The most distinctive residue at this site is a tryptophan on a helix, with tyrosines close by and more tryptophans further along, so the surface is broad, aromatic and mostly greasy. A few charged residues sit around it, chiefly lysines and aspartates. The protein is an ankyrin repeat domain-containing protein from Clytia hemisphaerica, and the binder is a nanobody of 115 residues.

Target sequence: MRNVTLNDGTTLSFDDVWKILEEKKFAKFEEIFHQKPNIVNSLRDGGIGWTLLMWAVYKDRFDVFVHLMNYPHDFSLVDNVGWNVLHFVGYKGKVRHLEKFDQQTIEKLIDGRDIWNNTPLHYAARWNNHDVIRWLLAKGADPQLKNKDGQRPDEHDECDGVTKEIIRSFRSS

Starting binder sequence: QVQLVESGGALVQPGGSLRLSCAASGFTINDAVVRWYRQAPGKEREWVAGMYSFQGYTSYEDSVKGRFTISRDDARNTVYLQMNSLKPEDTAVYYCNVDDIDDYWGQGTQVTVSS

Computed backbone of the complex, before any changes:
């Protein structure tokens, strides 16, 4: 996200806006949104291109995540390596994040493939995010999809025994 | 205590090379986002390069693509910026930053490219 210029000439960076949210100045954020509505669908400049919502998952700020979910997000947005918000939840998120999305959004995103053909389930498995693995499988994530290395989600070297058991048991049932 | 220490800055002639180091202590860089910034005299601090280790991705500002390479050494908990084909426009104080540690900035390391 490039700097946002408000009606009074004030210029805010992505980090300035994030700090407002981090400090729970939600009324101030709402005022910014009304002036520049595209702020919720803007990517952070200078690298991989994350939205505020993706950043809220990465920083483990559920309070900010819940507040942001009140705004009109384009969930088809991906970062520069093709991560949608569910990839972030696979990496570092919790079931409570997933429960904030409607079913139609989950269905659209659940098997999204990044530039390595990894899905959210691939990252949930790699990072041993066990509750998220169970949730994704229950919602129809496909445990048979192979990434560019030919690996299914449970086949990464970092997967622990619990991860492998969850995914393999689901596949056999 | 979390610390980032930049080093390796020097005076070099145009076309020369330098390798900057960012040594981390108090946290592990292997799954962090590490970014290099620079600040030239009279200018705002600008992003130069980023390493997104948990996503396996590196990216570069357009003016340094093909000349600068970011890398890391996990055993030494250190990130490097290899700078080749240096130009006078690359003259700046260079900083590393970790997105997991909000607003933490070291003192930087001075790179001067001049004949």
């Amino acid at each position: 996200m490039r700097n946002v210029t408000l009606n009074d000439g004030t210029t805010l960076s992505f980090d300035d806006v994030w700090k407002i949210l981090e400090e729970k100045k939600f009324a101030k954020f709402e005022e910014i949104f009304h002036q520049k509505p595209n702020i919720v669908n803007s990517l952070r400049d200078g690298g991989i291109g994350w939205t505020l919502l993706m950043w809220a998952v990465y920083k483990d700020r559920f309070d900010v995540f819940v507040h942001l979910m009140n705004y009109p997000h384009d969930f088809s947005l991906v970062d520069n390596v093709g991560w949608n918000v569910l990839h972030f939840v696979g990496y570092k998120g919790k079931v409570r994040h997933l429960e904030k999305f409607d079913q139609q959004t989950i269905e659209k995103l659940i098997d999204g493939r990044d530039i390595w053909n990894n899905t959210p389930l691939h990252y949930a498995a790699r990072w041993n995010n066990h509750d998220v693995i169970r949730w994704l499988l229950a919602k129809g994530a496909d445990p048979q999809l192979k990434n560019k290395d030919g690996q299914r989600p449970d086949e990464h070297d970092e997967c622990d025994g619990v991860t492998k058991e969850i995914i393999r048991s689901f596949r056999s049932s | 205590q979390v610390q980032l220490v930049e080093s390796g800055g020097a005076l070099v002639q145009p076309g020369g090379s330098l390798r900057l180091s960012c040594a981390a202590s108090g946290f592990t860089i292997n799954d962090a986002v590490v970014r290099w910034y620079r600040q030239a005299p009279g200018k705002e601090r600008e992003w130069v390069a980023g390493m997104y280790s948990f996503q396996g991705y590196t990216s570069y500002e357009d003016s340094v693509k093909g000349r600068f390479t970011i890398s890391r050494d996990d055993a030494r908990n250190t990130v490097y910026l290899q700078m080749n084909s240096l130009k006078p426009e690359d003259t700046a104080v260079y900083y590393c930053n970790v997105d997991d540690i909000d607003d933490y900035w070291g003192q930087g390391t001075q790179v001067t490219v001049s004949s």

Everything below, structures and outcomes alike, is computed by a structure prediction model rather than measured, and real binding may differ. Residues are numbered sequentially along each chain.

The target's central tryptophan is W127. In the starting design, binder F54 in CDR2 packs on it and on target W50, Y58, W83 and Y91. Binder Y52, Q55 and Y57 spread over the neighboring loops, while D99 and D102 in CDR3 reach target W55 and K59. This design is the first incumbent.

The first candidate carries Y52→V in CDR2. As long as this change is included, the binder is predicted to outbind the incumbent by a wide margin. Y52 packs on target G47 and I48 and hydrogen-bonds to the backbone of I48. V52 gives up that bond and packs on I48 and W50 instead. A small nonpolar side chain probably suits this greasy pair. V52 is carried forward.

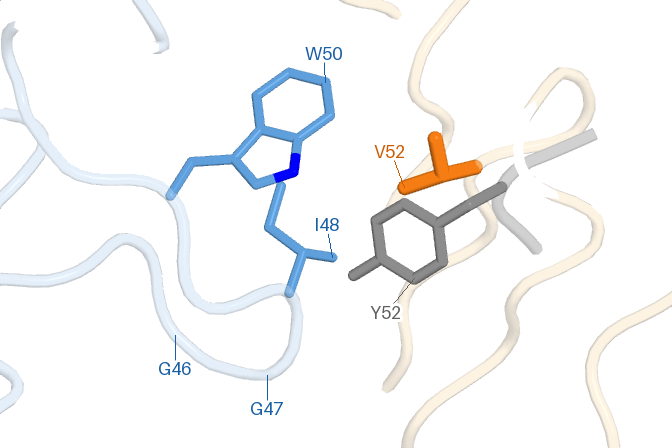
Y52→V, with the old side chain in gray, the new one in orange and target residues G46, G47, I48 and W50 in blue. Dashes in these pictures mark polar contacts in a single prediction; a bond that most other predictions lack is treated as absent in the text.

The next candidate combines Q55→K in CDR2 with D99→Y/I101→V in CDR3. Assessed together, they give a binder predicted to underperform the incumbent badly. In the incumbent, Q55 hydrogen-bonds to target D79 and packs on V81 and W83, and D99 packs on W55 and pairs with K59; I101 has no steady contact. The model does not place the variant reliably, so its new contacts cannot be read. Losing the negative charge of D99 beside K59 may contribute, but the three changes are not separated. The incumbent stays.

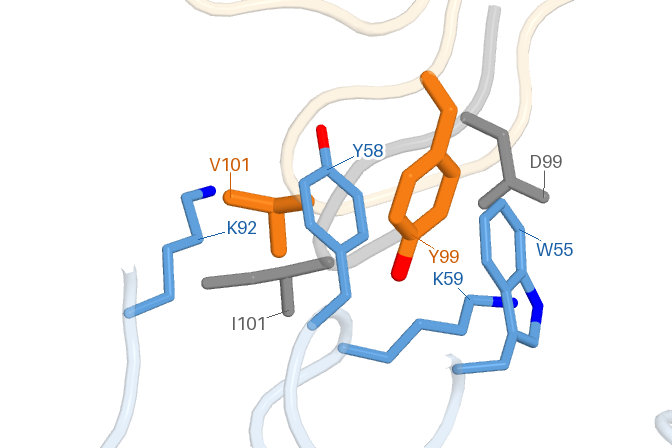
D99→Y and I101→V, drawn with target residues W55, Y58, K59 and K92.

Now N30→R/D31→N in CDR1 join S53→I in CDR2. The predicted grip of this variant on the target plainly tightens. N30 touches nothing steadily, whereas R30 packs on target W127 and forms a salt bridge with E158. N31 keeps the backbone hydrogen bond to Y58 that D31 makes, and its side chain adds one to Y91. I53, like S53, has no steady contact. Opposite charges at R30 and E158 offer a likely reason, though no change is isolated. All three are carried forward.

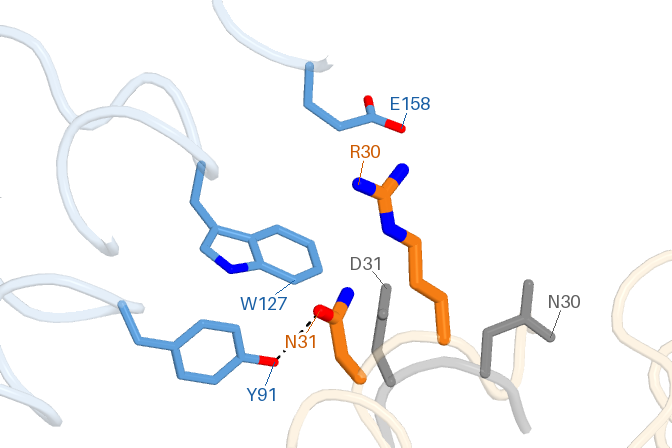
N30→R and D31→N, drawn with target residues Y91, W127 and E158.

The following candidate takes R30→M/N31→F/F54→M. As long as these changes are included, the binder is expected to fall far short of the incumbent. They replace the residue paired with E158, the one hydrogen-bonded to Y91, and the phenylalanine set among W50, Y58, W83, Y91 and W127. No trustworthy placement emerges for the new side chains. Methionine at 30 cannot supply the charge that E158 meets in the incumbent, which may be part of the cost. The incumbent stays.

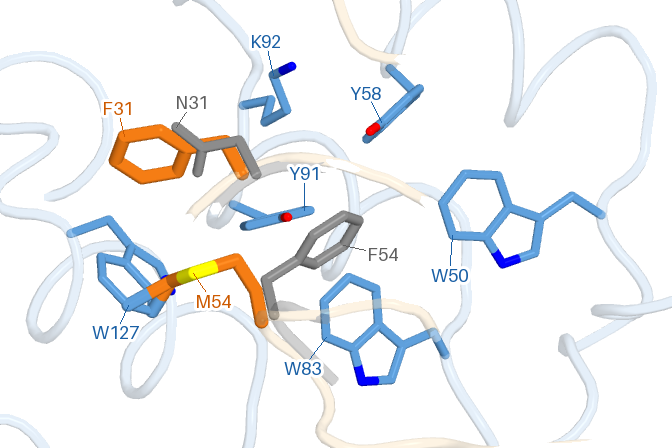
N31→F and F54→M, drawn with target residues W50, Y58, W83, Y91, K92 and W127.

R35→L in CDR1 is tried alone. Assessed this way, the binder is predicted to underperform the incumbent plainly. R35 forms a salt bridge with target D45; L35 packs on I48 instead. Elsewhere, binder W47 gains contacts with G46, and D99 pairs with R44, but V52 loses W50 and Y57 loses both I48 and its hydrogen bond to N80. An uncharged side chain cannot replace the salt bridge, which probably matters here. R35 remains in the incumbent.

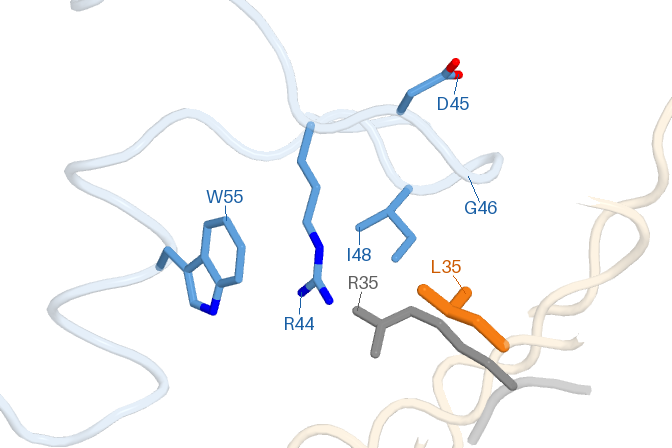
R35→L, drawn with target residues R44, D45, G46, I48 and W55.

The same position is tested with R35→S. The predicted grip on the target loosens, again plainly. Where R35 pairs with D45, S35 makes no steady contact with the target at all. Serine is short and uncharged, so the likely cost is once more the lost salt bridge. The incumbent is unchanged.

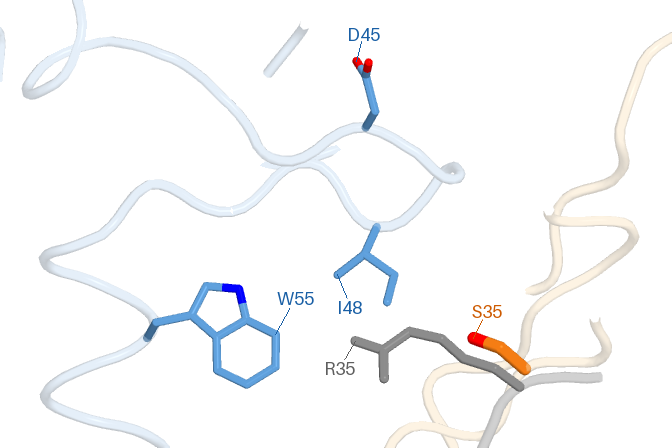
R35→S, drawn with target residues D45, I48 and W55.

V52→D/F54→Y in CDR2 come with D99→E in CDR3. As long as all three are included, the binder is predicted to fall well behind the incumbent. V52 rests on I48 and W50, F54 fills the aromatic pocket, and D99 packs on W55, pairs with K59 and makes a backbone hydrogen bond to Y58. The variant has no dependable pose to compare with these. A charged aspartate facing I48 and W50 is a plausible problem, but the blame cannot be divided. The incumbent stays.

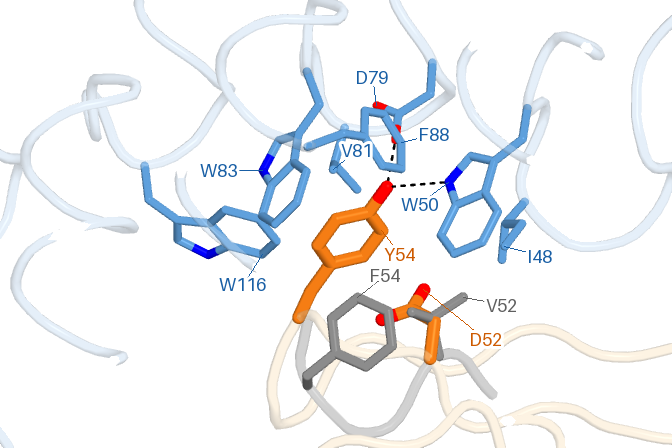
V52→D and F54→Y, drawn with target residues I48, W50, D79, V81, W83, F88 and W116.

The next candidate holds N31→Q/F54→D/D100→S. Assessed together, they yield a binder predicted to do far worse than the incumbent. Q31 actually gains contacts, packing on Y91, K92 and W127 and hydrogen-bonding to the backbone of Y91. D54 finds a salt bridge with R126 and a hydrogen bond to W127, but no longer packs on W50, Y58 or W83. S100 exchanges a salt bridge with K92 for a hydrogen bond. Putting a charged side chain where an aromatic one sits is probably costly, and the new polar contacts do not appear to compensate. The incumbent stays.

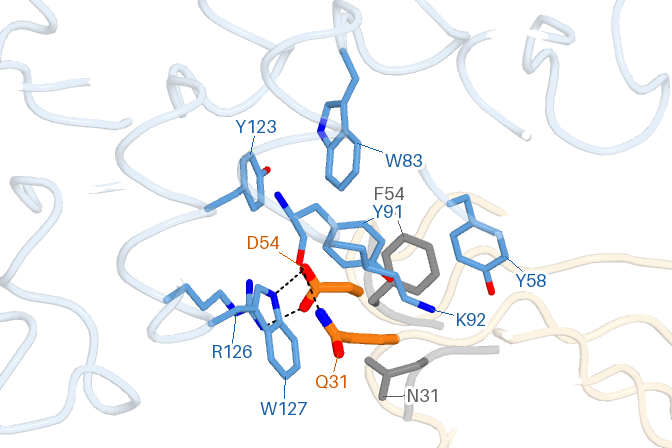
N31→Q and F54→D, drawn with target residues Y58, W83, Y91, K92, Y123, R126 and W127.

R30→D/N31→D/A32→P rework CDR1. The predicted grip of this variant loosens plainly. D30 loses both W127 and E158 and has no steady contact. D31 keeps only a backbone hydrogen bond, now to Y91, and P32 grazes Y58 just as A32 does. An acidic side chain cannot pair with acidic E158, a likely part of the loss, though the changes are untested singly. The incumbent stays.

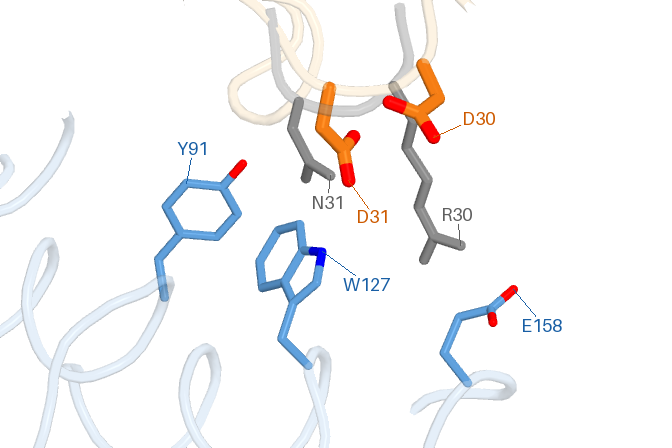
R30→D and N31→D, drawn with target residues Y91, W127 and E158.

R30→Y in CDR1 and D100→S in CDR3 follow. As long as this pair is included, the binder is predicted to underperform the incumbent plainly. Y30 makes no steady contact, even with W127, where R30 packs. S100 keeps the backbone hydrogen bond to K59 but loses the salt bridge with K92. Both changes remove a charge that has an opposite partner on the target, which probably explains some of the drop. The incumbent stays.

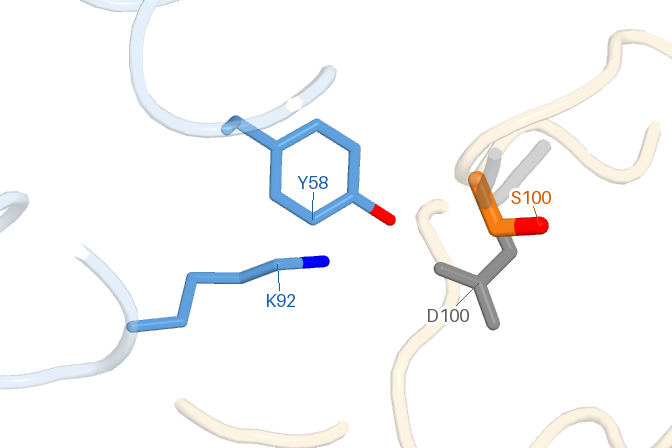
D100→S, drawn with target residues Y58 and K92.

V52→P/F54→L alter CDR2 next. Assessed together, they give a binder predicted to rank far below the incumbent. V52 lies on I48 and W50, and F54 touches five aromatic target residues. The variant's pose is too uncertain to show what replaces those contacts. Both newcomers are nonpolar, so greasiness alone does not seem sufficient; leucine's lack of an aromatic ring may matter. The incumbent stays.

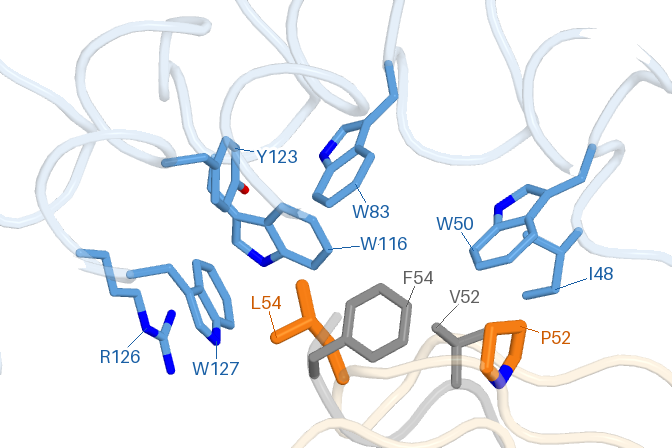
V52→P and F54→L, drawn with target residues I48, W50, W83, W116, Y123, R126 and W127.

The next candidate pairs R35→K in CDR1 with Q55→M in CDR2. Its predicted grip on the target loosens greatly. K35 keeps a positive charge yet loses D45 and only grazes W55. M55 stays on V81 and W83 and adds W116, but gives up the hydrogen bond to D79. N31 also loses its side-chain bond to Y91, and D100 its backbone bond to K59. The missing polar contacts are the likely cost, without showing which change matters more. The incumbent stays.

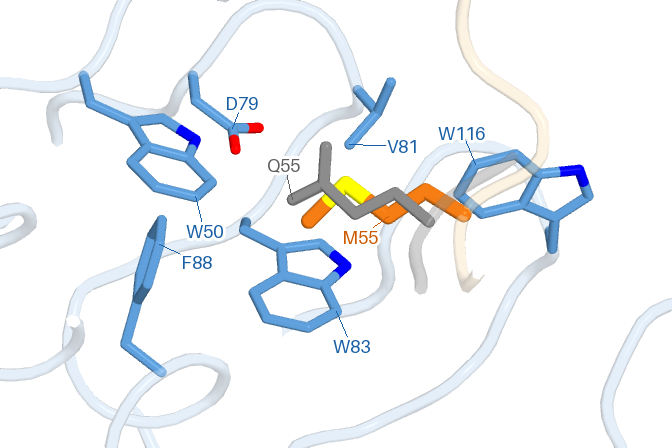
Q55→M, drawn with target residues W50, D79, V81, W83, F88 and W116.

N31→M/F54→I are tried together. As long as they are included, the binder is predicted to be plainly weaker than the incumbent. M31 packs on Y91, K92 and W127 but has no side-chain hydrogen bond to Y91. I54 holds Y91 and W127 while losing W50, Y58 and W83. Isoleucine is smaller than phenylalanine and not aromatic, so it probably fills the pocket less well. The incumbent stays.

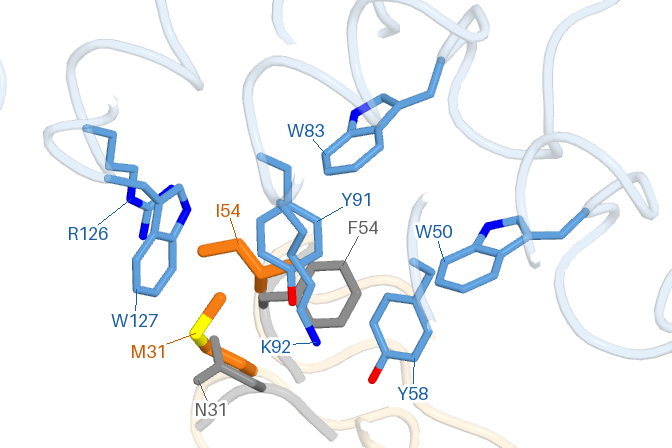
N31→M and F54→I, drawn with target residues W50, Y58, W83, Y91, K92, R126 and W127.

Y57→G in CDR2 stands alone. Assessed on its own, it gives a binder predicted to underperform the incumbent by a wide margin. Y57 packs on I48, N80 and V81 and hydrogen-bonds to N80; G57 merely brushes V81 and W116. Glycine has no side chain to do this work, the simplest reading of the loss. The incumbent stays.

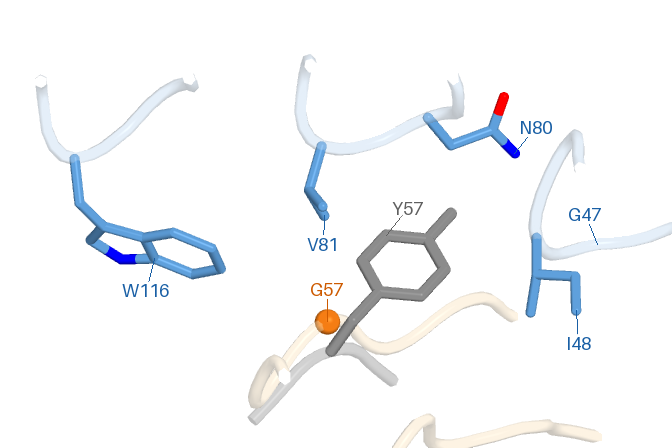
Y57→G, drawn with target residues G47, I48, N80, V81 and W116.

D100→E in CDR3 is another single change. The predicted grip of the variant loosens plainly. D100 pairs with K92 and makes a backbone hydrogen bond to K59, while E100 does neither and only skims Y58 and K59. The charge is the same, so the longer side chain probably fits less well. The incumbent stays.

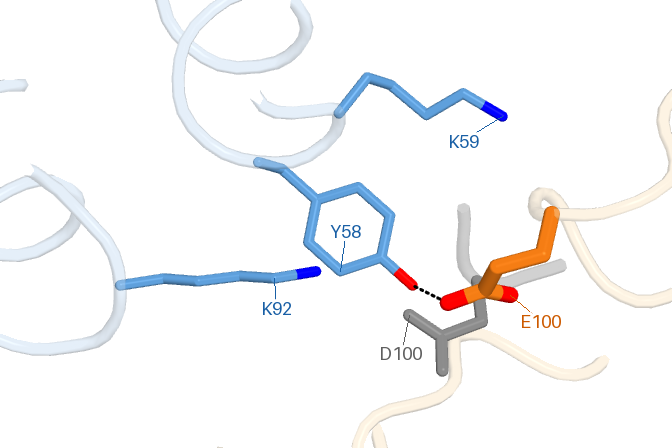
D100→E, drawn with target residues Y58, K59 and K92.

I29→L in CDR1 goes with D103→E in CDR3. As long as both are included, the binder is predicted to outbind the incumbent plainly. Neither position has a steady target contact before or after, so the contacts do not explain the gain. Both changes are carried forward.

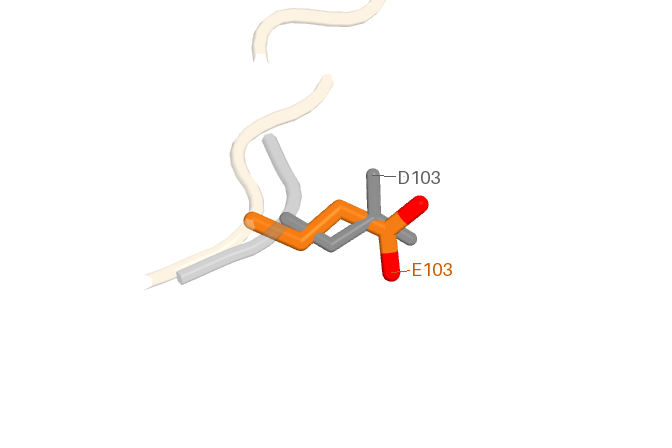
D103→E, with no target residue close enough to be drawn.

R35→F/Q55→H/Y57→E come next. Assessed together, they give a binder predicted to fall far below the incumbent. They replace the partner of D45, the partner of D79 and the tyrosine lying on I48, N80 and V81. The new pose is not reliable enough to interpret. Phenylalanine cannot form the salt bridge with D45, one probable loss among several. The incumbent stays.

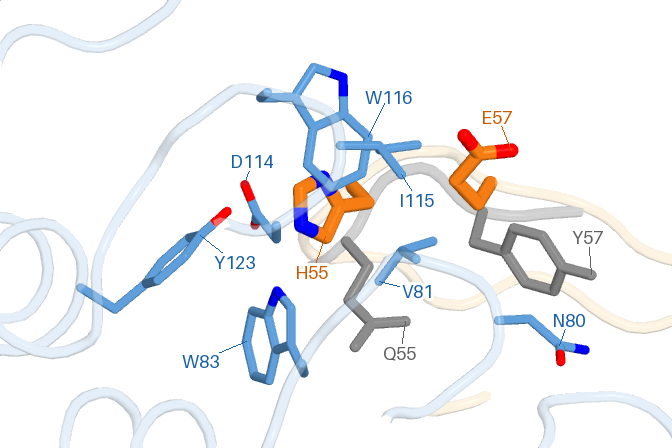
Q55→H and Y57→E, laid onto the earlier design's pose, with target residues N80, V81, W83, D114, I115, W116 and Y123.

The final candidate has F54→W/Y57→L in CDR2 and I101→S in CDR3. Its predicted grip on the target loosens greatly. F54 and Y57 hold the contacts already described, and I101 makes a backbone hydrogen bond to K59. The variant again lacks a trustworthy pose. Leucine cannot make tyrosine's side-chain hydrogen bond to N80, and tryptophan may be too large for the F54 site, but neither effect is isolated. The incumbent stays.

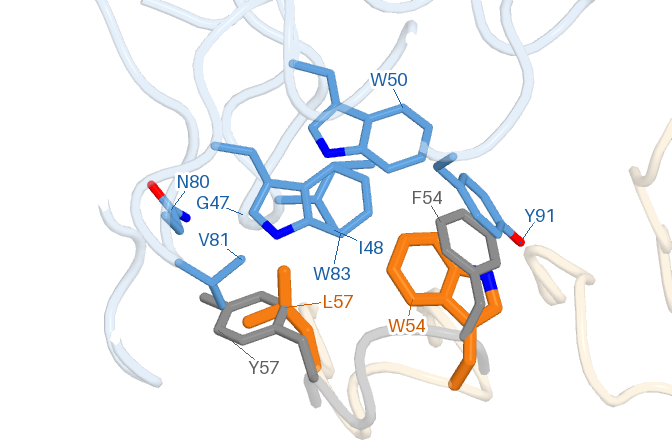
F54→W and Y57→L, drawn with target residues G47, I48, W50, N80, V81, W83 and Y91.

The overall best is therefore the incumbent with I29→L/N30→R/D31→N/Y52→V/S53→I/D103→E, predicted to be far better than the start.

Final binder sequence: QVQLVESGGALVQPGGSLRLSCAASGFTLRNAVVRWYRQAPGKEREWVAGMVIFQGYTSYEDSVKGRFTISRDDARNTVYLQMNSLKPEDTAVYYCNVDDIDEYWGQGTQVTVSS

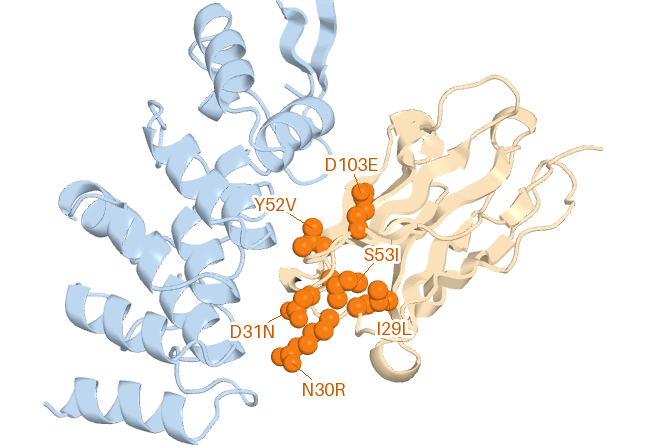
The whole final complex, with the target in pale blue, the binder in pale orange and the side chains that differ from the start as orange spheres.

For this target, the predictions favor a greasy, aromatic center held in place by matched charges. Binder position 54 appears to want phenylalanine among W50, Y58, W83, Y91 and W127; every substitute ranks lower, though always alongside other changes. Position 52 favors valine over tyrosine on I48 and W50, the clearest single gain, while aspartate and proline appear only in poor combinations. Position 57 needs a real side chain, and tyrosine, which both packs and hydrogen-bonds, is the best seen.

Around that center, position 35 favors arginine facing D45: leucine and serine each cost binding in the model on their own, and lysine fares no better in company. Position 100 favors aspartate for K92, since even glutamate is worse. Arginine at 30, facing E158, asparagine at 31, glutamine at 55, near D79, and aspartate at 99, near K59, also look worth keeping, with less certainty because their changes come in groups. What to avoid is trading these charged or hydrogen-bonding side chains for merely greasy ones, or placing a charge in the aromatic center. The gain from positions 29 and 103 is a reminder that visible contacts do not account for everything.